Student: The target is the phosphocarrier protein HPr from Eubacteriales: MKQFEFALQNEHGLHARPAGLFIQTCNKFQSAVSLYKADQKYNGKSMLGILKMAASKGDVIRVEVEGTDESDAIAEIKVLIHSNFGE

The starting minibinder is: GEEEDFEAEYAKDEAEIDMLIAEAKRLAKRGKKGEVRRVIRRIFRKLQKYVPDISLERVEEFLHAILAQ

Co-folded model of the target and the binder:
Amino acid sequence: MKQFEFALQNEHGLHARPAGLFIQTCNKFQSAVSLYKADQKYNGKSMLGILKMAASKGDVIRVEVEGTDESDAIAEIKVLIHSNFGE
Amino acid sequence: GEEEDFEAEYAKDEAEIDMLIAEAKRLAKRGKKGEVRRVIRRIFRKLQKYVPDISLERVEEFLHAILAQ
């Protein structure tokens, strides 16, 4: 299991486009991706999960990745987040 | 109980949304734009149950980002 924490920087939060890119990235891997915000757990590969999390600019999110390809998955997820989801 | 029923319904709806997204991807690859739009609206209606403030425009943007493969 690998994990890291970040504060969302996007002005309008994890809205449709950055959320879709996140799901697309996570779906490349077999590892499970869990997102934690305010002690609530959300499925990071799920459109419903991401939308229900409703993350806004400044929210602190912890990403957990667990699976046989977890090292590759967390590396690519970090790249996406580091680029502010291409924004 | 009631909590277990909610969790089961959520899981069922989540799985159905995933299946509809997969259907939309197949239709988009075949150029079936009208059918893709119909599937997107089905996803939207299911999402409203859990995200009541969601707009169709936001769902379309989300799915276009996912479908841009």

Tutor: Every structure and binding effect we discuss is computed, not measured.

Student: Binder Y10, in helix 1, rests against target L48 and K52. Is Y10->V tolerated without loss of predicted affinity?

Tutor: No, predicted affinity falls sharply. The mutant cannot be placed reliably on the target, so its contacts are unknown. Valine is probably too short to cover the surface that the tyrosine ring reaches.

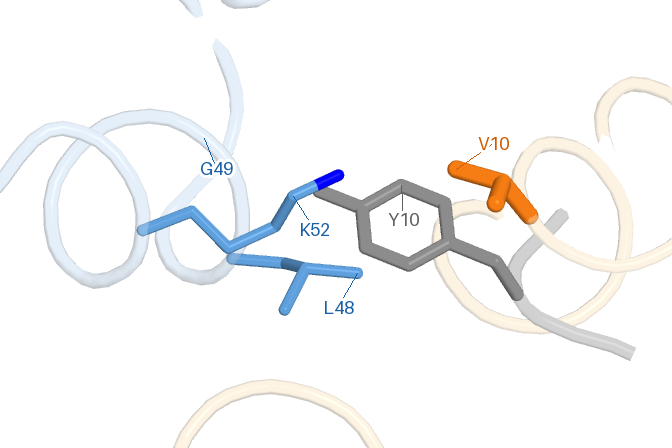
Y10->V near target L48, G49 and K52, with the old side chain in gray, the new one in orange and target residues in blue. Dashes in these pictures mark polar contacts in a single prediction; the discussion ignores those that don't recur across predictions.

Student: Binder E14, also in helix 1, hydrogen-bonds to target S46 and touches target L48. Where does E14->H land relative to the parent sequence, our best design so far?

Tutor: Far below it in the predictions, with no dependable bound arrangement. Histidine can form hydrogen bonds, but its ring may not meet the serine hydroxyl the way a flexible glutamate does.

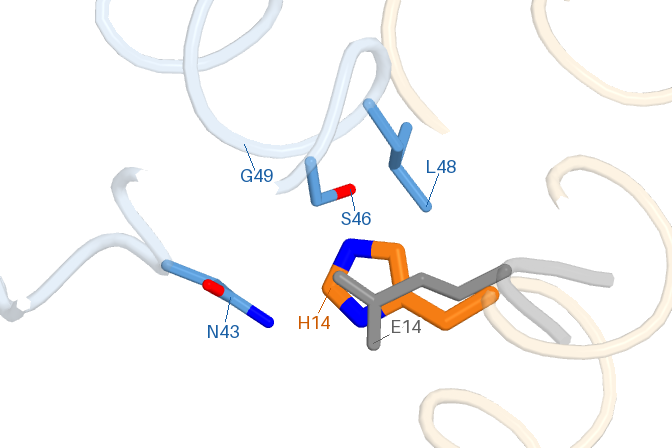
E14->H with target N43, S46, L48 and G49.

Student: True or false: E14->L, replacing that same partner of target S46, changes predicted binding very little.

Tutor: False; predicted binding deteriorates badly, and the complex is again uncertain. Leucine's side chain cannot hydrogen-bond at all. Both swaps suggest that glutamate's polar contact matters, beyond simply filling space.

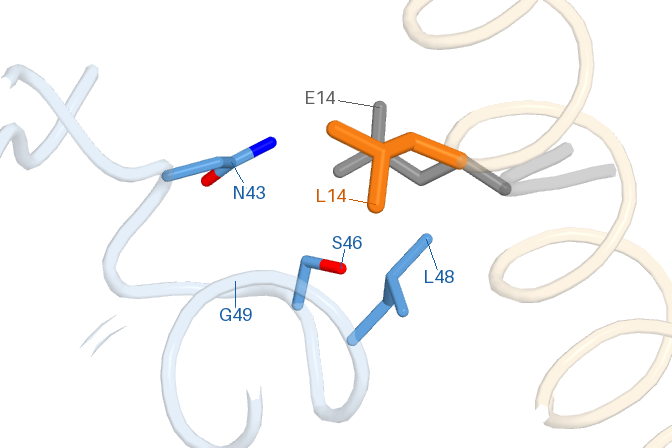
E14->L beside target N43, S46, L48 and G49.

Student: Binder Y50, in helix 2, leans on target L48. Is Y50->H something I'd regret ordering, binding-wise?

Tutor: No, it improves predicted binding and joins the parent sequence. Histidine still touches target L48, so that contact alone doesn't explain the gain. A smaller polar ring may simply fit this spot more comfortably.

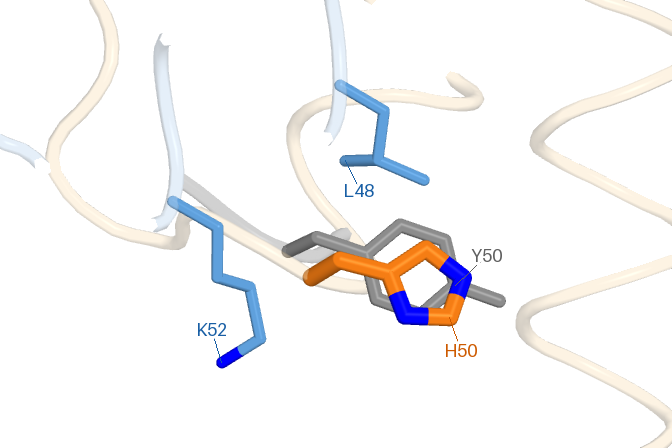
Y50->H with target L48 and K52.

Student: In this new parent sequence, binder Y10 contacts target L48. Would you keep the Y10->K mutant or drop it?

Tutor: Drop it; modelled binding suffers greatly, and no trustworthy placement emerges. Lysine has length but lacks a broad aromatic face, and its positive charge may be unwelcome near target K52.

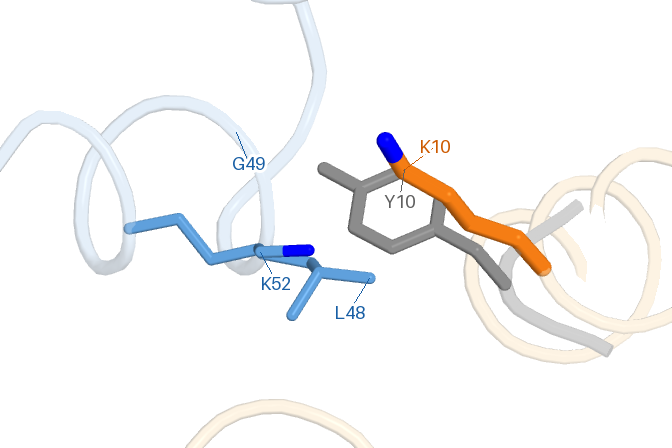
Y10->K near target L48, G49 and K52.

Student: Binder I17, in helix 1, also touches target L48. Is I17->V tolerated without loss of predicted affinity?

Tutor: Yes, with predicted affinity about unchanged, so the parent sequence keeps isoleucine. Valine, one carbon smaller, has no consistent contact with the target. This particular contact therefore seems dispensable.

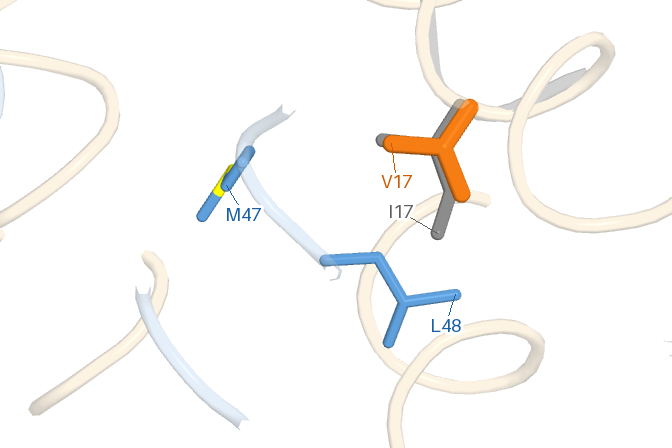
I17->V beside target M47 and L48.

Student: Staying with that neighbor of target L48, where does I17->M land relative to the parent sequence?

Tutor: Far below it in computed binding, although methionine still reaches target L48. The contacts don't explain the drop. Isoleucine and valine both branch next to the backbone, so the position may prefer that compact shape to a long, flexible chain.

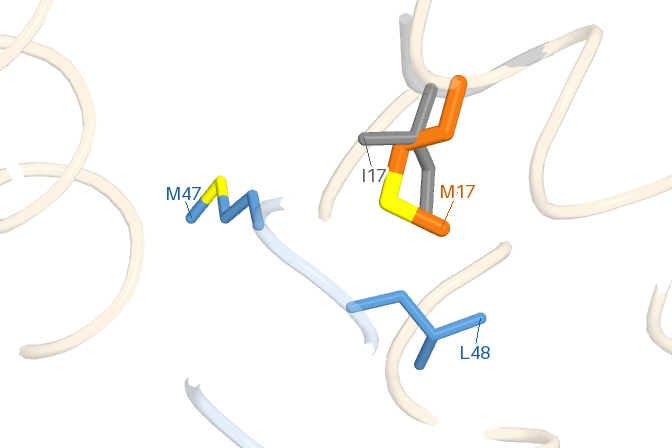
I17->M with target M47 and L48.

Student: Binder I43, in helix 2, only grazes target M47. True or false: I43->F changes predicted binding very little.

Tutor: False; it is predicted to deteriorate severely. Phenylalanine makes no lasting target contact. Meanwhile, binder L47 loses target M47 and L48, and binder I54 loses target L51. The bulky ring probably disturbs the binder's own packing and displaces those neighbors.

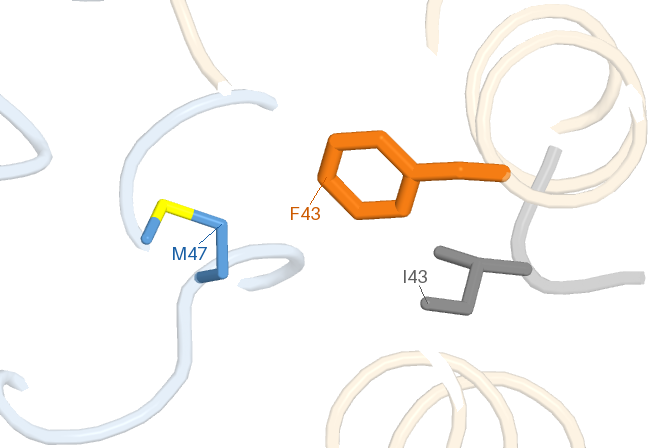
I43->F near target M47.

Student: Binder V36, in helix 2, has no regular contact with the target. Would I regret ordering V36->E?

Tutor: No, predicted binding improves, and the swap is carried forward. Glutamate doesn't engage the target either, but elsewhere binder E61 gains target A16, binder I66 gains target M47, and binder Q69 loses target Q24. The benefit is presumably indirect, perhaps through overall charge or because glutamate suits a helix better than valine.

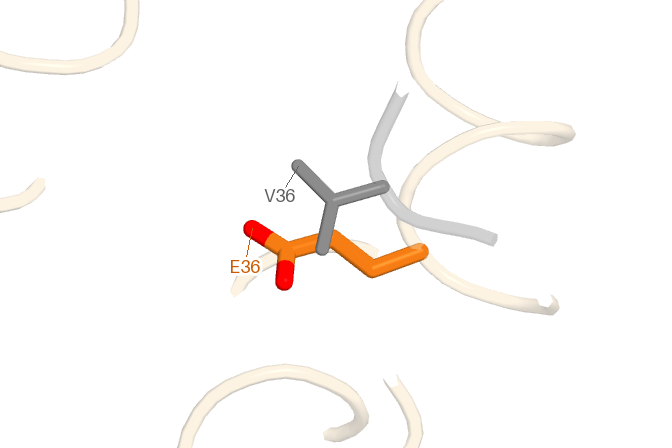
V36->E, with no target residue close enough to be drawn.

Student: Binder Y10 now lies against both target L48 and K52. Would you keep Y10->H or drop it?

Tutor: Drop it; expected binding suffers heavily. Histidine retains target L48 but not K52. Binder H50 also loses a backbone hydrogen bond to target K52, and binder I66 loses target M47. With valine, lysine and histidine all faring poorly, tyrosine's large ring looks important.

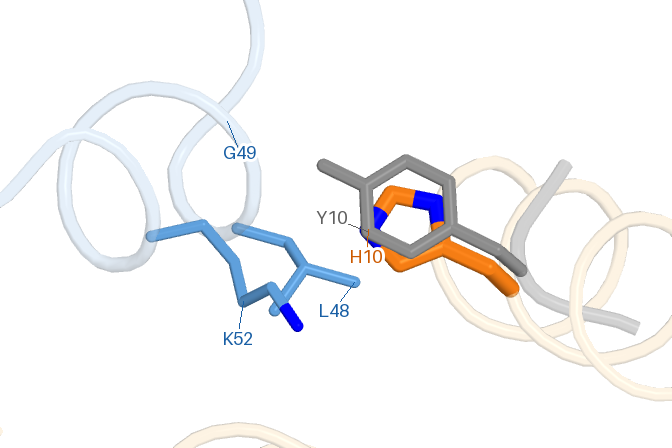
Y10->H with target L48, G49 and K52.

Student: Binder F62, in helix 3, sits among target A16, A19, I23, M47, I50 and L51. Is F62->L tolerated without loss of predicted affinity?

Tutor: Yes, computed affinity is about the same, and the parent sequence stays. Leucine gives up target I23 and I50 while holding the rest, and binder E61 loses target A16. This hydrophobic patch apparently doesn't require an aromatic ring.

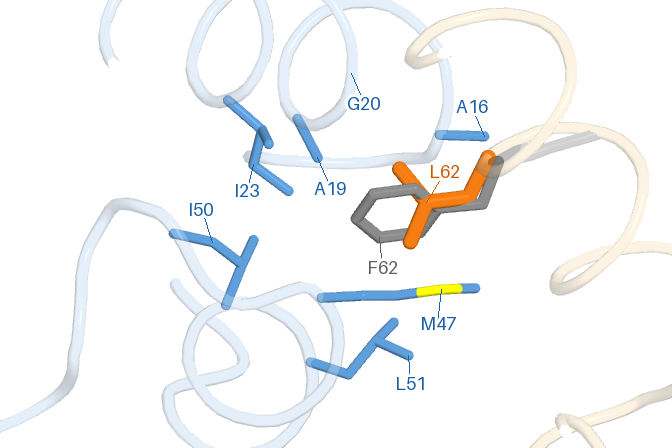
F62->L among target A16, A19, G20, I23, M47, I50 and L51.

Student: Binder L47, in helix 2, meets target M47, L48 and L51. Where does the L47->F mutant land?

Tutor: Far below the parent sequence in predicted binding. Phenylalanine keeps the same partners, but helix 3's contacts shift. Binder F62 trades target I23 and I50 for H15, binder A65 replaces E61 against target A16, and binder Q69 gains target Q24. The extra bulk may wedge the binder into a poorer fit.

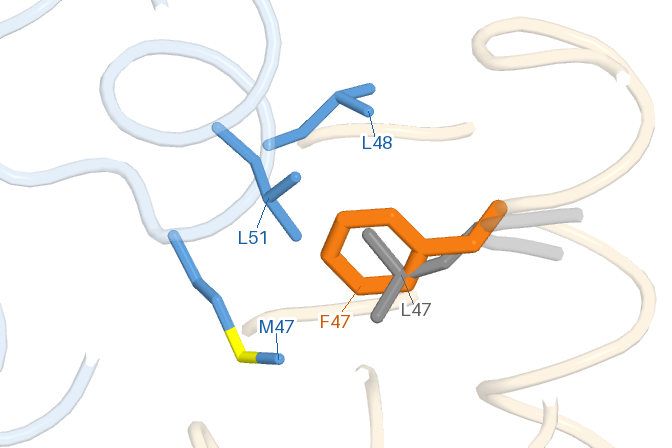
L47->F against target M47, L48 and L51.

Student: Back to binder F62 in its hydrophobic patch. True or false: F62->M changes predicted binding very little.

Tutor: False; predicted binding improves, and methionine enters the parent sequence. It contacts target A16, A19, M47, I50 and L51, letting go of I23, while binder A65 gains target L21. Unlike leucine, it still reaches target I50, and its flexibility may let it follow the surface better than a rigid ring.

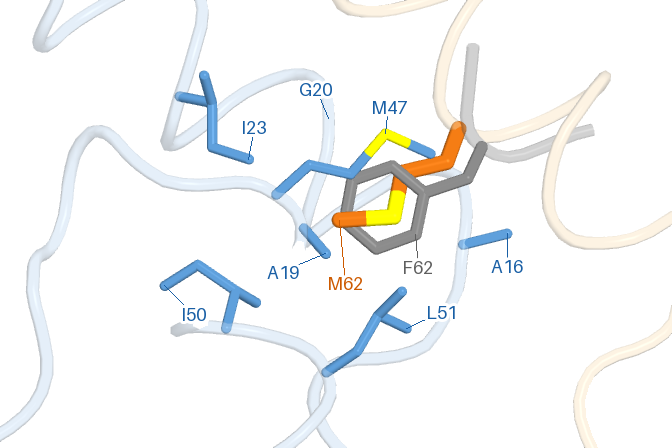
F62->M among target A16, A19, G20, I23, M47, I50 and L51.

Student: Binder R58, in helix 3, just brushes target A16 and L51. Is R58->T an order I'd regret?

Tutor: Not really; modelled binding is essentially unchanged, and arginine stays. Threonine keeps only a faint contact with target A16, suggesting that arginine's length and charge contribute little here.

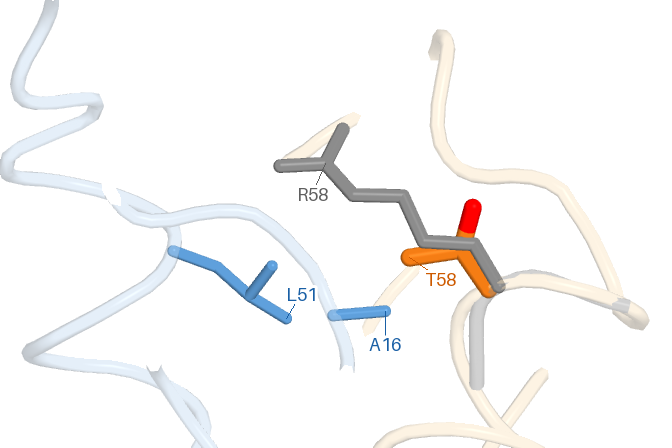
R58->T near target A16 and L51.

Student: Binder D18, in helix 1, skims target K45, while binder A65, in helix 3, touches target R17, G20 and L21. Would you keep D18->E + A65->M or drop it?

Tutor: Keep it; predicted binding improves, and both swaps join the parent sequence. Binder E18 hydrogen-bonds to the backbone of target M47. Binder M65 keeps alanine's partners and adds a backbone hydrogen bond to target Q24, while binder E14 regains contact with target L48. Glutamate's extra reach and methionine's larger surface could each help, but neither is tested alone.

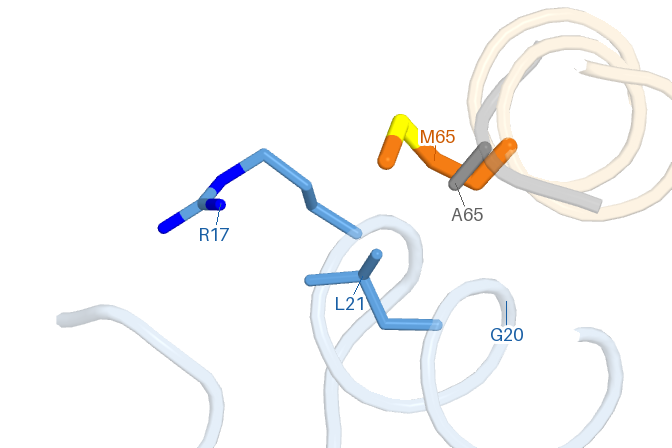
A65->M with target R17, G20 and L21.

Student: Binder E60, in helix 3, has no persistent target partner. Is E60->R tolerated without loss of predicted affinity?

Tutor: Yes, expected affinity hardly moves, and the swap isn't carried forward. Arginine finds no partner either, which is probably why reversing the charge matters so little.

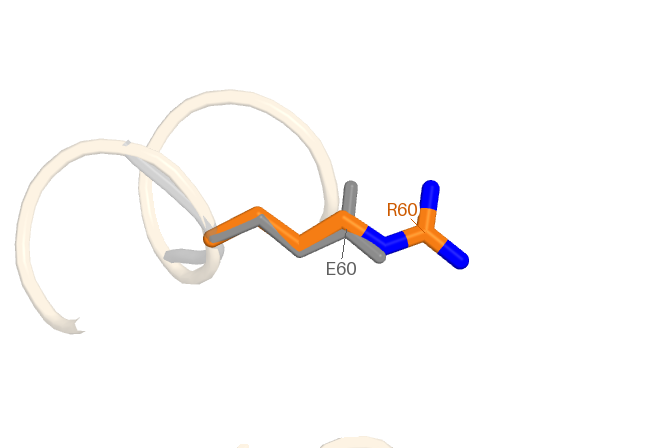
E60->R, with no target residue near enough to show.

Student: Binder H64, in the same helix, also lacks a stable target contact. Where does H64->E land relative to the parent sequence?

Tutor: On par in the predictions, so histidine remains. Glutamate likewise stays out of the interface, and its negative charge appears to add nothing.

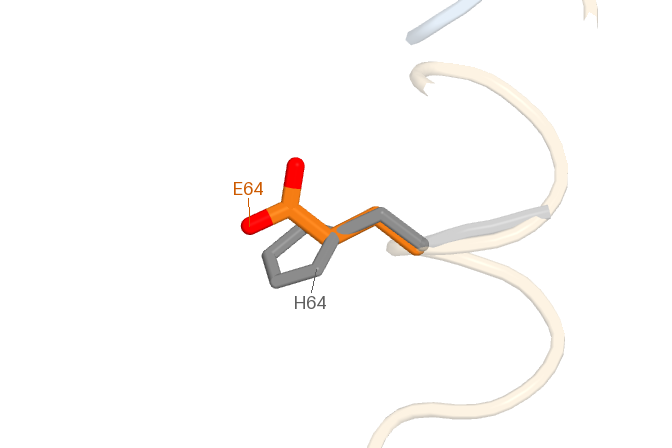
H64->E, with no target residue within drawing distance.

Student: Binder E3, in helix 1, doesn't engage the target, while binder I54, in the loop after helix 2, rests on target L51. True or false: E3->A + I54->V changes predicted binding very little.

Tutor: True, as computed, and the parent sequence stands. Binder A3 remains uninvolved, and binder V54 makes only glancing contact with target L51. A small trim seems tolerable there, though the two swaps' effects can't be separated.

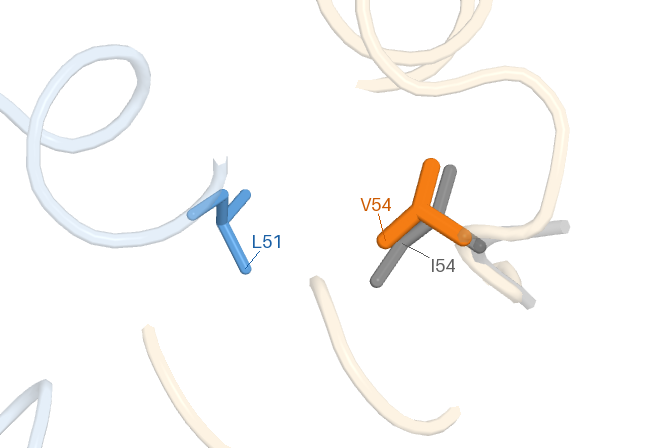
I54->V beside target L51.

Student: Which design comes out best overall?

Tutor: The one carrying D18->E + V36->E + Y50->H + F62->M + A65->M. It is predicted to bind far better than the starting design, and its interface is modelled with confidence. Its sequence is: GEEEDFEAEYAKDEAEIEMLIAEAKRLAKRGKKGEERRVIRRIFRKLQKHVPDISLERVEEMLHMILAQ

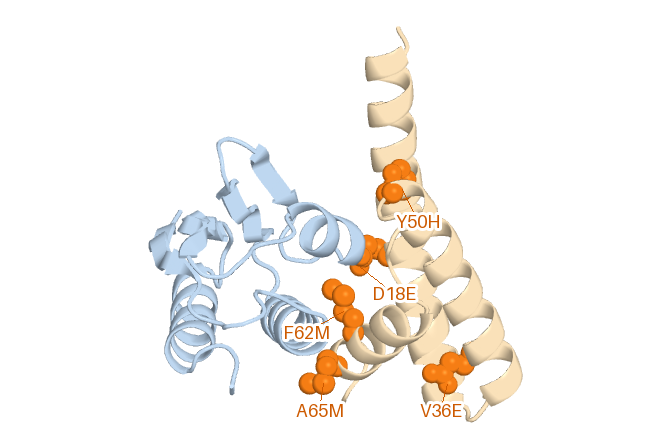
The whole final complex, with the target in pale blue, the binder in pale orange and side chains that differ from the start as orange spheres.

Student: So what does this target want from a binder?

Tutor: The predictions favor a close hydrophobic fit around target M47, L48 and L51. Binder L47 touches all three, with binder I21, V59, L63 and I66 also gathered around target M47. At binder position 62, flexible methionine does best of the side chains tried, linking that patch to target A16 and A19.

Along helix 1, they favor the binder's large Y10 ring against target L48 and K52, its E14 hydrogen bond to target S46, and a compact branched residue at position 17. In helix 2, histidine is preferred to tyrosine at 50, and glutamate to valine at 36, outside the interface. Binder E18 and M65 are favored as a pair, the first reaching the backbone of target M47 and the second covering target R17, G20 and L21.

They argue against phenylalanine at binder positions 43 and 47, methionine at 17, and every tested replacement of Y10 or E14. Binder positions 58, 60 and 64, with little or no target contact, look like the safer places to vary.